# Nanobody substitutions against a DUF465 domain-containing protein

The surface covered by the nanobody was a helical face of a DUF465 domain-containing protein from Desulfarculaceae, where charged and polar side chains lie among aliphatic ones. All complexes were modeled, and every binding outcome is a prediction drawn from them, not a measurement.

Target sequence: MEQQDLALLERLVAENDELAQLWKQHQELETALEGFNHRVYLSSEEQLERKRLQKIKLAGRDRIEAILAEHRRQNGQDR

Starting nanobody (VHH): QVQLQESGGGLVQAGDSLRLSCAASGRTFSIFGMGWFRQAPGKEREFVAASAVKTYYADSVKGRFTISRNNAKNTVYLQMNSLKPEDTAVYYCVASLIVVLSPSDFLSEYSYWGQGTQVTVSS

Numbering is sequential along each chain rather than by an antibody scheme, and all substitutions are in the nanobody. Each variant was built on and compared with the running best, initially the starting design, which could not be placed reliably on the target.

## 1. F29H, S30A, L101Y, Y110K

Combining F29H and S30A in CDR1 with L101Y and Y110K in CDR3 decreased predicted affinity. Neither design had a dependable binding geometry, so no contact could explain the difference. The starting design was retained.

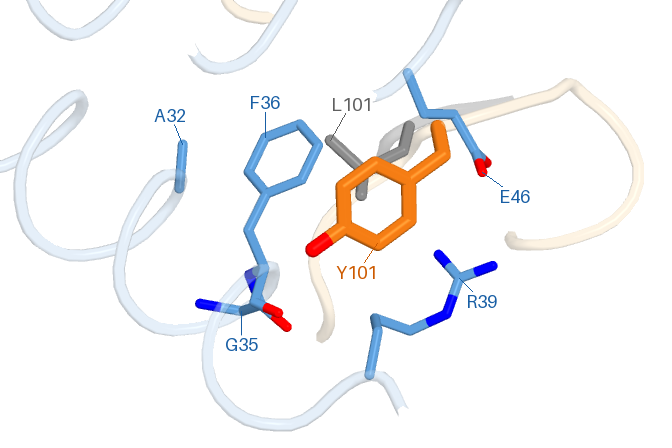
L101Y near target A32, F36 and R39, with the old side chain gray, the new one orange and target residues blue. The close-ups each come from a single predicted structure, whose polar contacts are dashed; a bond that most other predictions lack is treated as absent in the text.

## 2. S30A

S30A alone was predicted to destabilize the complex and was dropped. It removed a CDR1 hydroxyl, but with both placements uncertain, no lost partner could be identified.

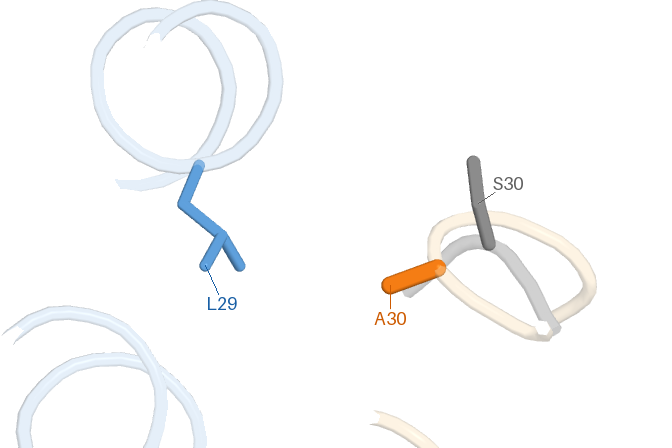
S30A near target L29.

## 3. F29H, A52T, V53T, Y110I

With F29H in CDR1, A52T and V53T in CDR2 and Y110I in CDR3, predicted affinity fell. The interface remained undefined, leaving the cause unknown, and the starting design stayed.

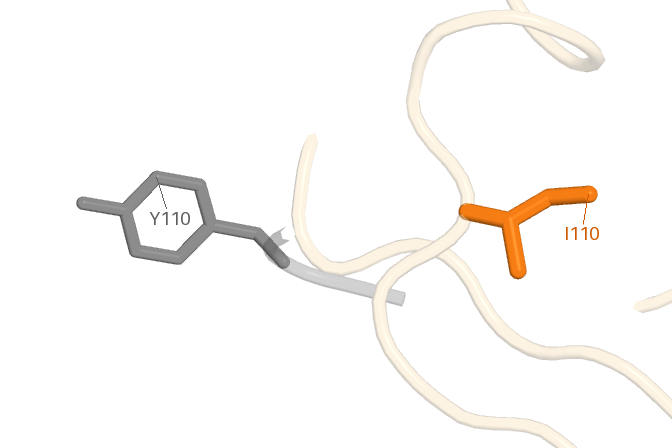
Y110I, with no target residue close enough to be drawn.

## 4. F29L

F29L in CDR1 increased predicted affinity and became the running best. The nanobody now adopted a defined position, with CDR1 beside target K24 and E28 and CDR3 reaching target R52 and I56. The leucine itself only grazed target E28, so its contacts did not explain the gain.

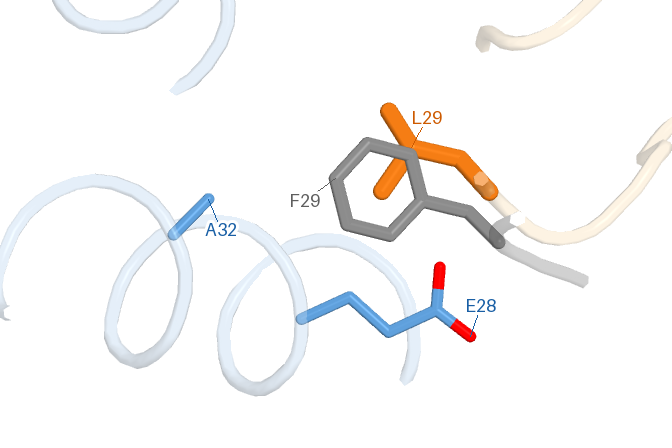
F29L near target E28 and A32.

## 5. S30N, Y110R

Pairing S30N in CDR1 with Y110R in CDR3 was predicted to destabilize the complex. Nanobody S30 had hydrogen-bonded to target K24 and E28, and Y110 had rested against target R52 and I56. The rejected variant had no reliable placement. Asparagine may have fitted the serine's site poorly, or arginine may have been repelled by target R52.

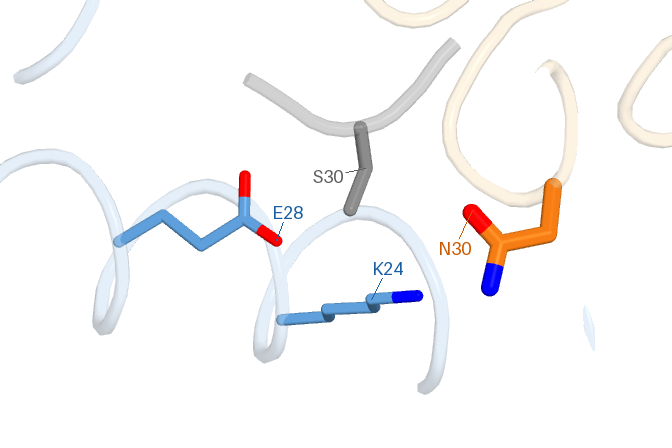
S30N near target K24 and E28.

## 6. S30A

S30A, now on the F29L background, lowered predicted affinity and was discarded. Alanine cannot make the side-chain hydrogen bonds that serine had formed with target K24 and E28, and the binding geometry became uncertain. This single change suggested that the hydroxyl helped anchor CDR1.

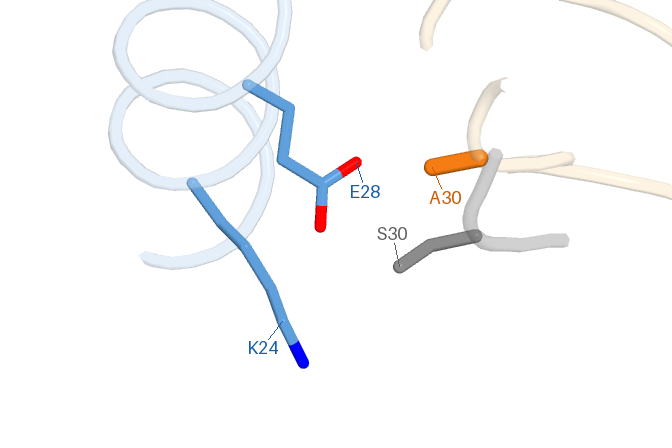
S30A near target K24 and E28.

## 7. V99S, E109Q

The CDR3 substitutions V99S and E109Q decreased predicted affinity and were not kept. Nanobody V99 had packed against target Q21, L22 and Q25, with a backbone hydrogen bond to Q25, while E109 had formed a salt bridge with target R52. Less nonpolar surface, the missing charge or both could explain why the variant no longer docked convincingly.

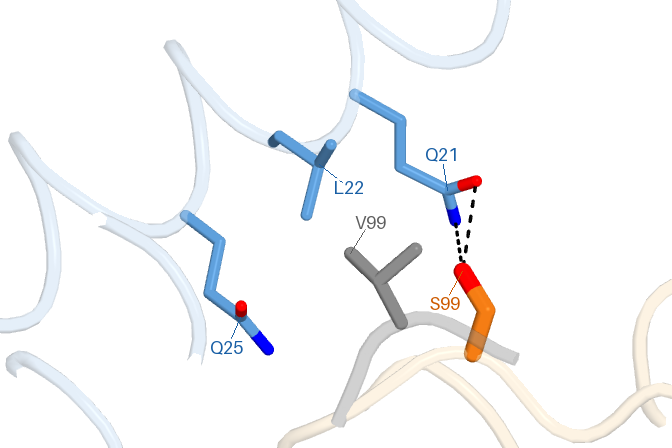
V99S near target Q21, L22 and Q25.

## 8. F32M

F32M in CDR1 was predicted to destabilize the complex, leaving the F29L design as the running best. The phenylalanine had lain against target Q21, K24 and Q25, whereas the methionine variant had no well-defined interface. In this background, a flexible chain may have supported the loop less well than a ring.

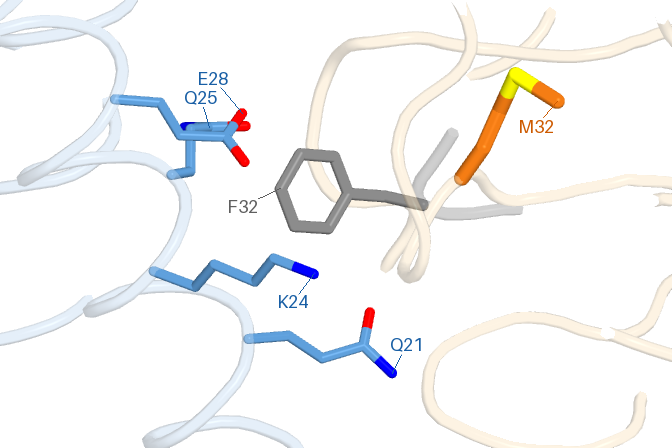
F32M near target Q21, K24, Q25 and E28.

## 9. F32Y, L101A

F32Y in CDR1 together with L101A in CDR3 produced a large increase in predicted affinity, and both were carried forward. Tyrosine kept the packing against target Q21 and Q25, lost that with K24, and added hydrogen bonds to target E28 and the Q25 backbone. Alanine retained the leucine's contact with target E18 but not R63.

Elsewhere, nanobody V53 gained packing against target D17, and the backbone hydrogen bond to target Q25 passed from nanobody V99 to L97. The tyrosine hydroxyl plausibly suited this polar patch, although neither substitution was tested alone.

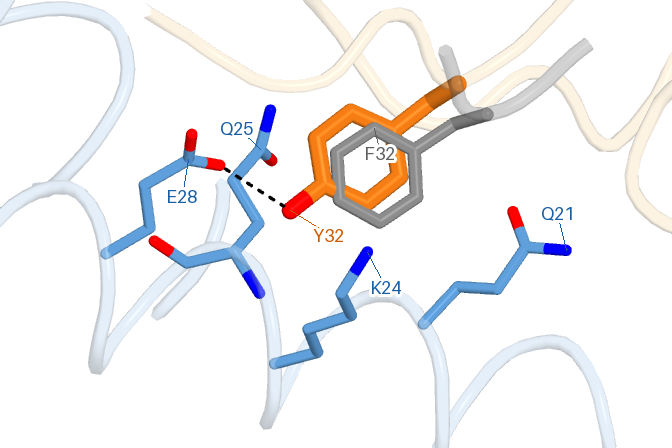
F32Y near target Q21, K24, Q25 and E28.

## 10. L29F, Y32M, V53S, V100P

Introducing L29F and Y32M in CDR1, V53S in CDR2 and V100P in CDR3 raised predicted affinity, giving a new running best. The restored phenylalanine extended the leucine's contacts with target E28 and L53 to target L29 and A32, a largely nonpolar patch suited to a ring. Methionine gave up the tyrosine's hydrogen bonds but packed against target L22 as well as Q21 and Q25. Serine only brushed target E18 and R63, where valine had packed against D17 and E18. Position 100 made no persistent contact before or after.

Nanobody S30 lost its hydrogen bond to target K24 but gained packing and a backbone hydrogen bond with Q25. Nanobody L97 reached target I56, while V99 lost its packing against Q21 and L22. No substitution could be credited individually, but F29 and M32 had each fared worse earlier, suggesting that their value depended on the surrounding sequence.

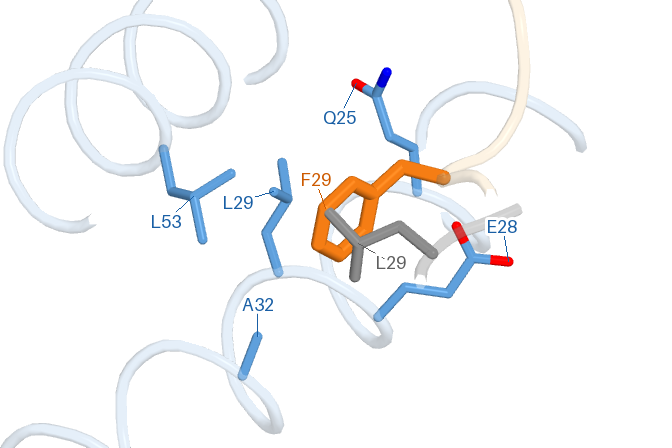
Nanobody L29F near target E28, L29, A32 and L53.

## 11. M32F, L97I, P100V, Y110F

M32F in CDR1 with L97I, P100V and Y110F in CDR3 sharply decreased predicted affinity, and the set was rejected. Phenylalanine at position 32 contacted target K24 instead of L22. Isoleucine lost the leucine's packing against target I56 and its backbone hydrogen bond to Q25. Nanobody F110 kept target R52 and I56 but lost K55, and position 100 still had no stable partner.

Nanobody S30 and V99 regained earlier contacts, but S30 lost its hold on target Q25 and I98 left target A59. Weaker engagement of Q25 and the patch around I56 probably outweighed the gains.

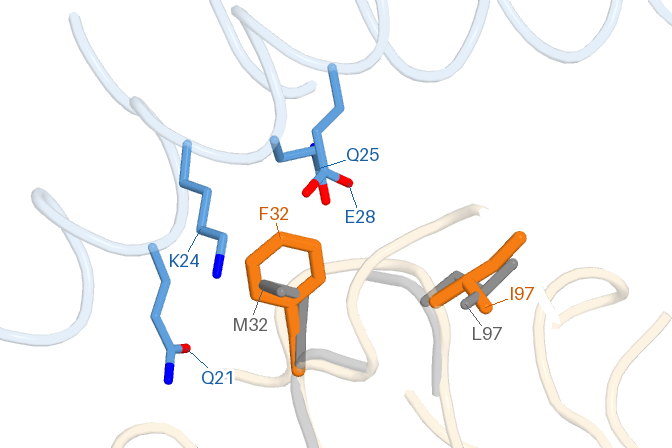
M32F and L97I near target Q21, K24, Q25 and E28.

## 12. F29M, I98V, V99K, E109S

The combination of F29M in CDR1 and I98V, V99K and E109S in CDR3 was predicted to destabilize the complex strongly. The discarded variant could not be positioned with confidence. It had lost the ring at position 29 and shortened I98, which had packed against target I56 and A59. It also put a positive charge where V99 had skimmed target E18, L22 and R63, and replaced E109, which had a backbone hydrogen bond with target R52. These effects could not be separated.

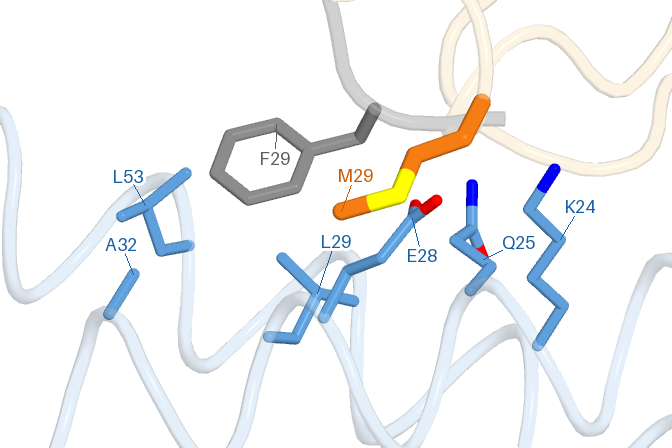
F29M near target E28, L29, A32 and L53.

## 13. V99Y, Y110E

With V99Y and Y110E in CDR3, predicted affinity dropped steeply, so the running best stood. Nanobody Y110 had packed against target R52, K55 and I56, and no credible interface remained. Glutamate could complement the basic residues but would offer less surface to their aliphatic stems and to I56. Tyrosine may also have been too bulky at position 99.

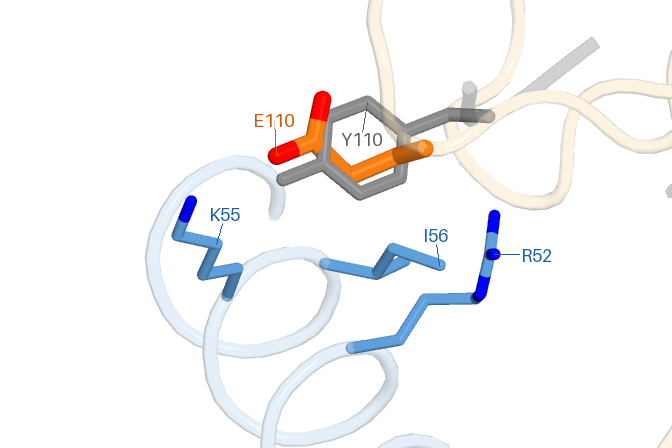
Y110E near target R52, K55 and I56.

## 14. V99I, Y110K

V99I and Y110K in CDR3 also caused a large fall in predicted affinity and were dropped. Placement again became unreliable. Isoleucine was a conservative change at a lightly contacting position, so the likelier cause, though not isolated, was exchanging the ring for a positive charge beside target R52 and K55.

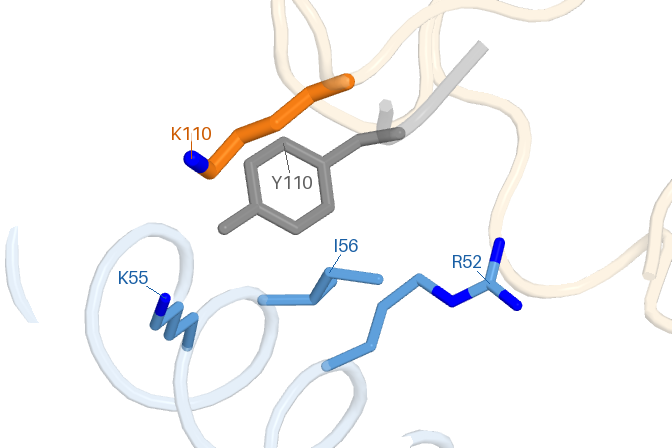
Y110K near target R52, K55 and I56.

## 15. S53D, I98V, E109G, Y112F

Adding S53D in CDR2 and I98V, E109G and Y112F in CDR3 greatly reduced predicted affinity. This variant, also rejected, bound in a different orientation. Aspartate lost the serine's faint contacts, and valine packed against target A59 and R63 instead of I56 and A59. Positions 109 and 112 both abandoned hydrogen bonds with target R52 for contacts with Q21. Losing the Y112 hydroxyl may have helped release R52, but the rearrangement obscured individual effects.

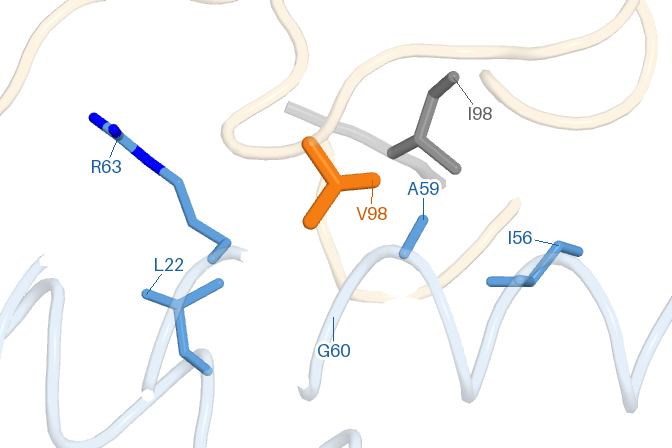
I98V near target I56, A59 and R63.

## 16. I31T, S53M, V99T, Y110F

I31T in CDR1, S53M in CDR2 and V99T and Y110F in CDR3 were together predicted to be strongly destabilizing, and none was kept. The docking became uncertain, although nanobody I31 had only lightly touched target Q21, and S53 and V99 were similarly peripheral. Only Y110 had packed substantially, and its replacement kept the ring, so the contacts did not readily explain so large a loss.

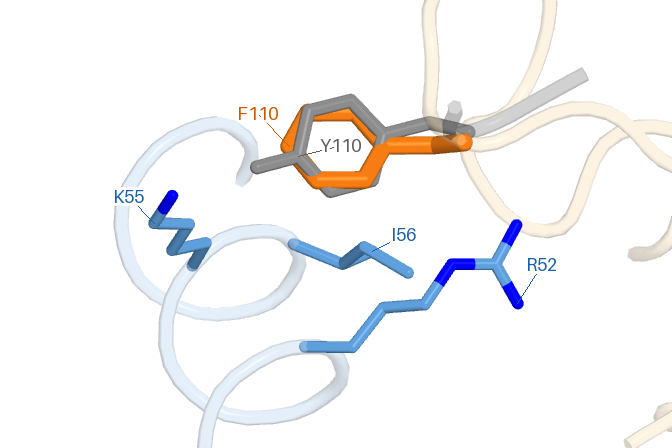
Y110F near target R52, K55 and I56.

## 17. S30N, L97Y

S30N in CDR1 with L97Y in CDR3 markedly decreased predicted affinity, leaving the running best unchanged. Nanobody S30 had hydrogen-bonded to target Q25 and E28, and L97 had linked Q25 with I56. Both replacements were larger and may have crowded the interface, which could no longer be modeled reliably.

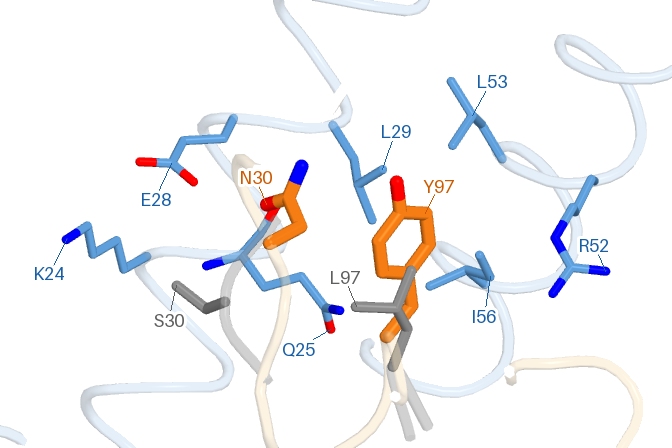
S30N and L97Y near target Q25, E28 and I56.

## The best design and what the target favored

Variant 10 was the best overall, with a confidently modeled interface and far higher predicted affinity than the start. Its net substitutions were F32M, V53S, V100P and L101A.

Final nanobody: QVQLQESGGGLVQAGDSLRLSCAASGRTFSIMGMGWFRQAPGKEREFVAASASKTYYADSVKGRFTISRNNAKNTVYLQMNSLKPEDTAVYYCVASLIVPASPSDFLSEYSYWGQGTQVTVSS

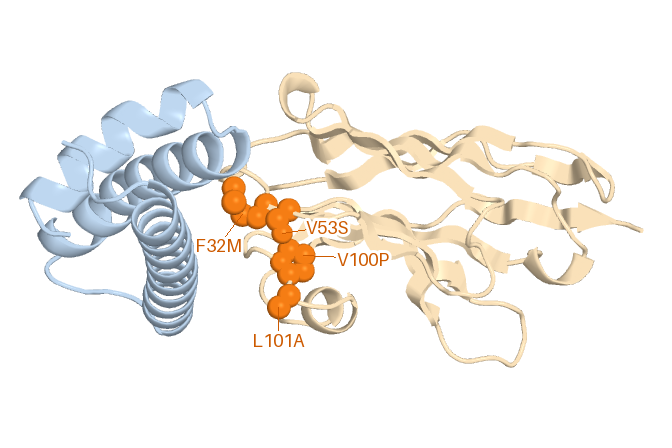
The final complex, with the target pale blue, the nanobody pale orange and side chains differing from the start as orange spheres.

The predictions favored a binder that spanned two regions of the target. Around target Q21 to A32, CDR1 supplied a ring at position 29, also reaching target L53, and a small hydroxyl-bearing serine at 30, bonded to target Q25 and E28. Position 32 took methionine for packing or tyrosine for hydrogen bonding, depending on context. Nanobody framework N71 added a hydrogen bond to target Q21.

Around target R52 to A59, the predictions favored aliphatic L97 and I98 in CDR3, tyrosine at 110 against target R52, K55 and I56, and hydrogen bonds to R52 from Y112 and the backbone at E109. They argued against alanine at nanobody position 30. They also disfavored asparagine there, charge or hydroxyl loss at 110, and replacing L97, I98, V99 or E109, although those changes were tested only in combinations.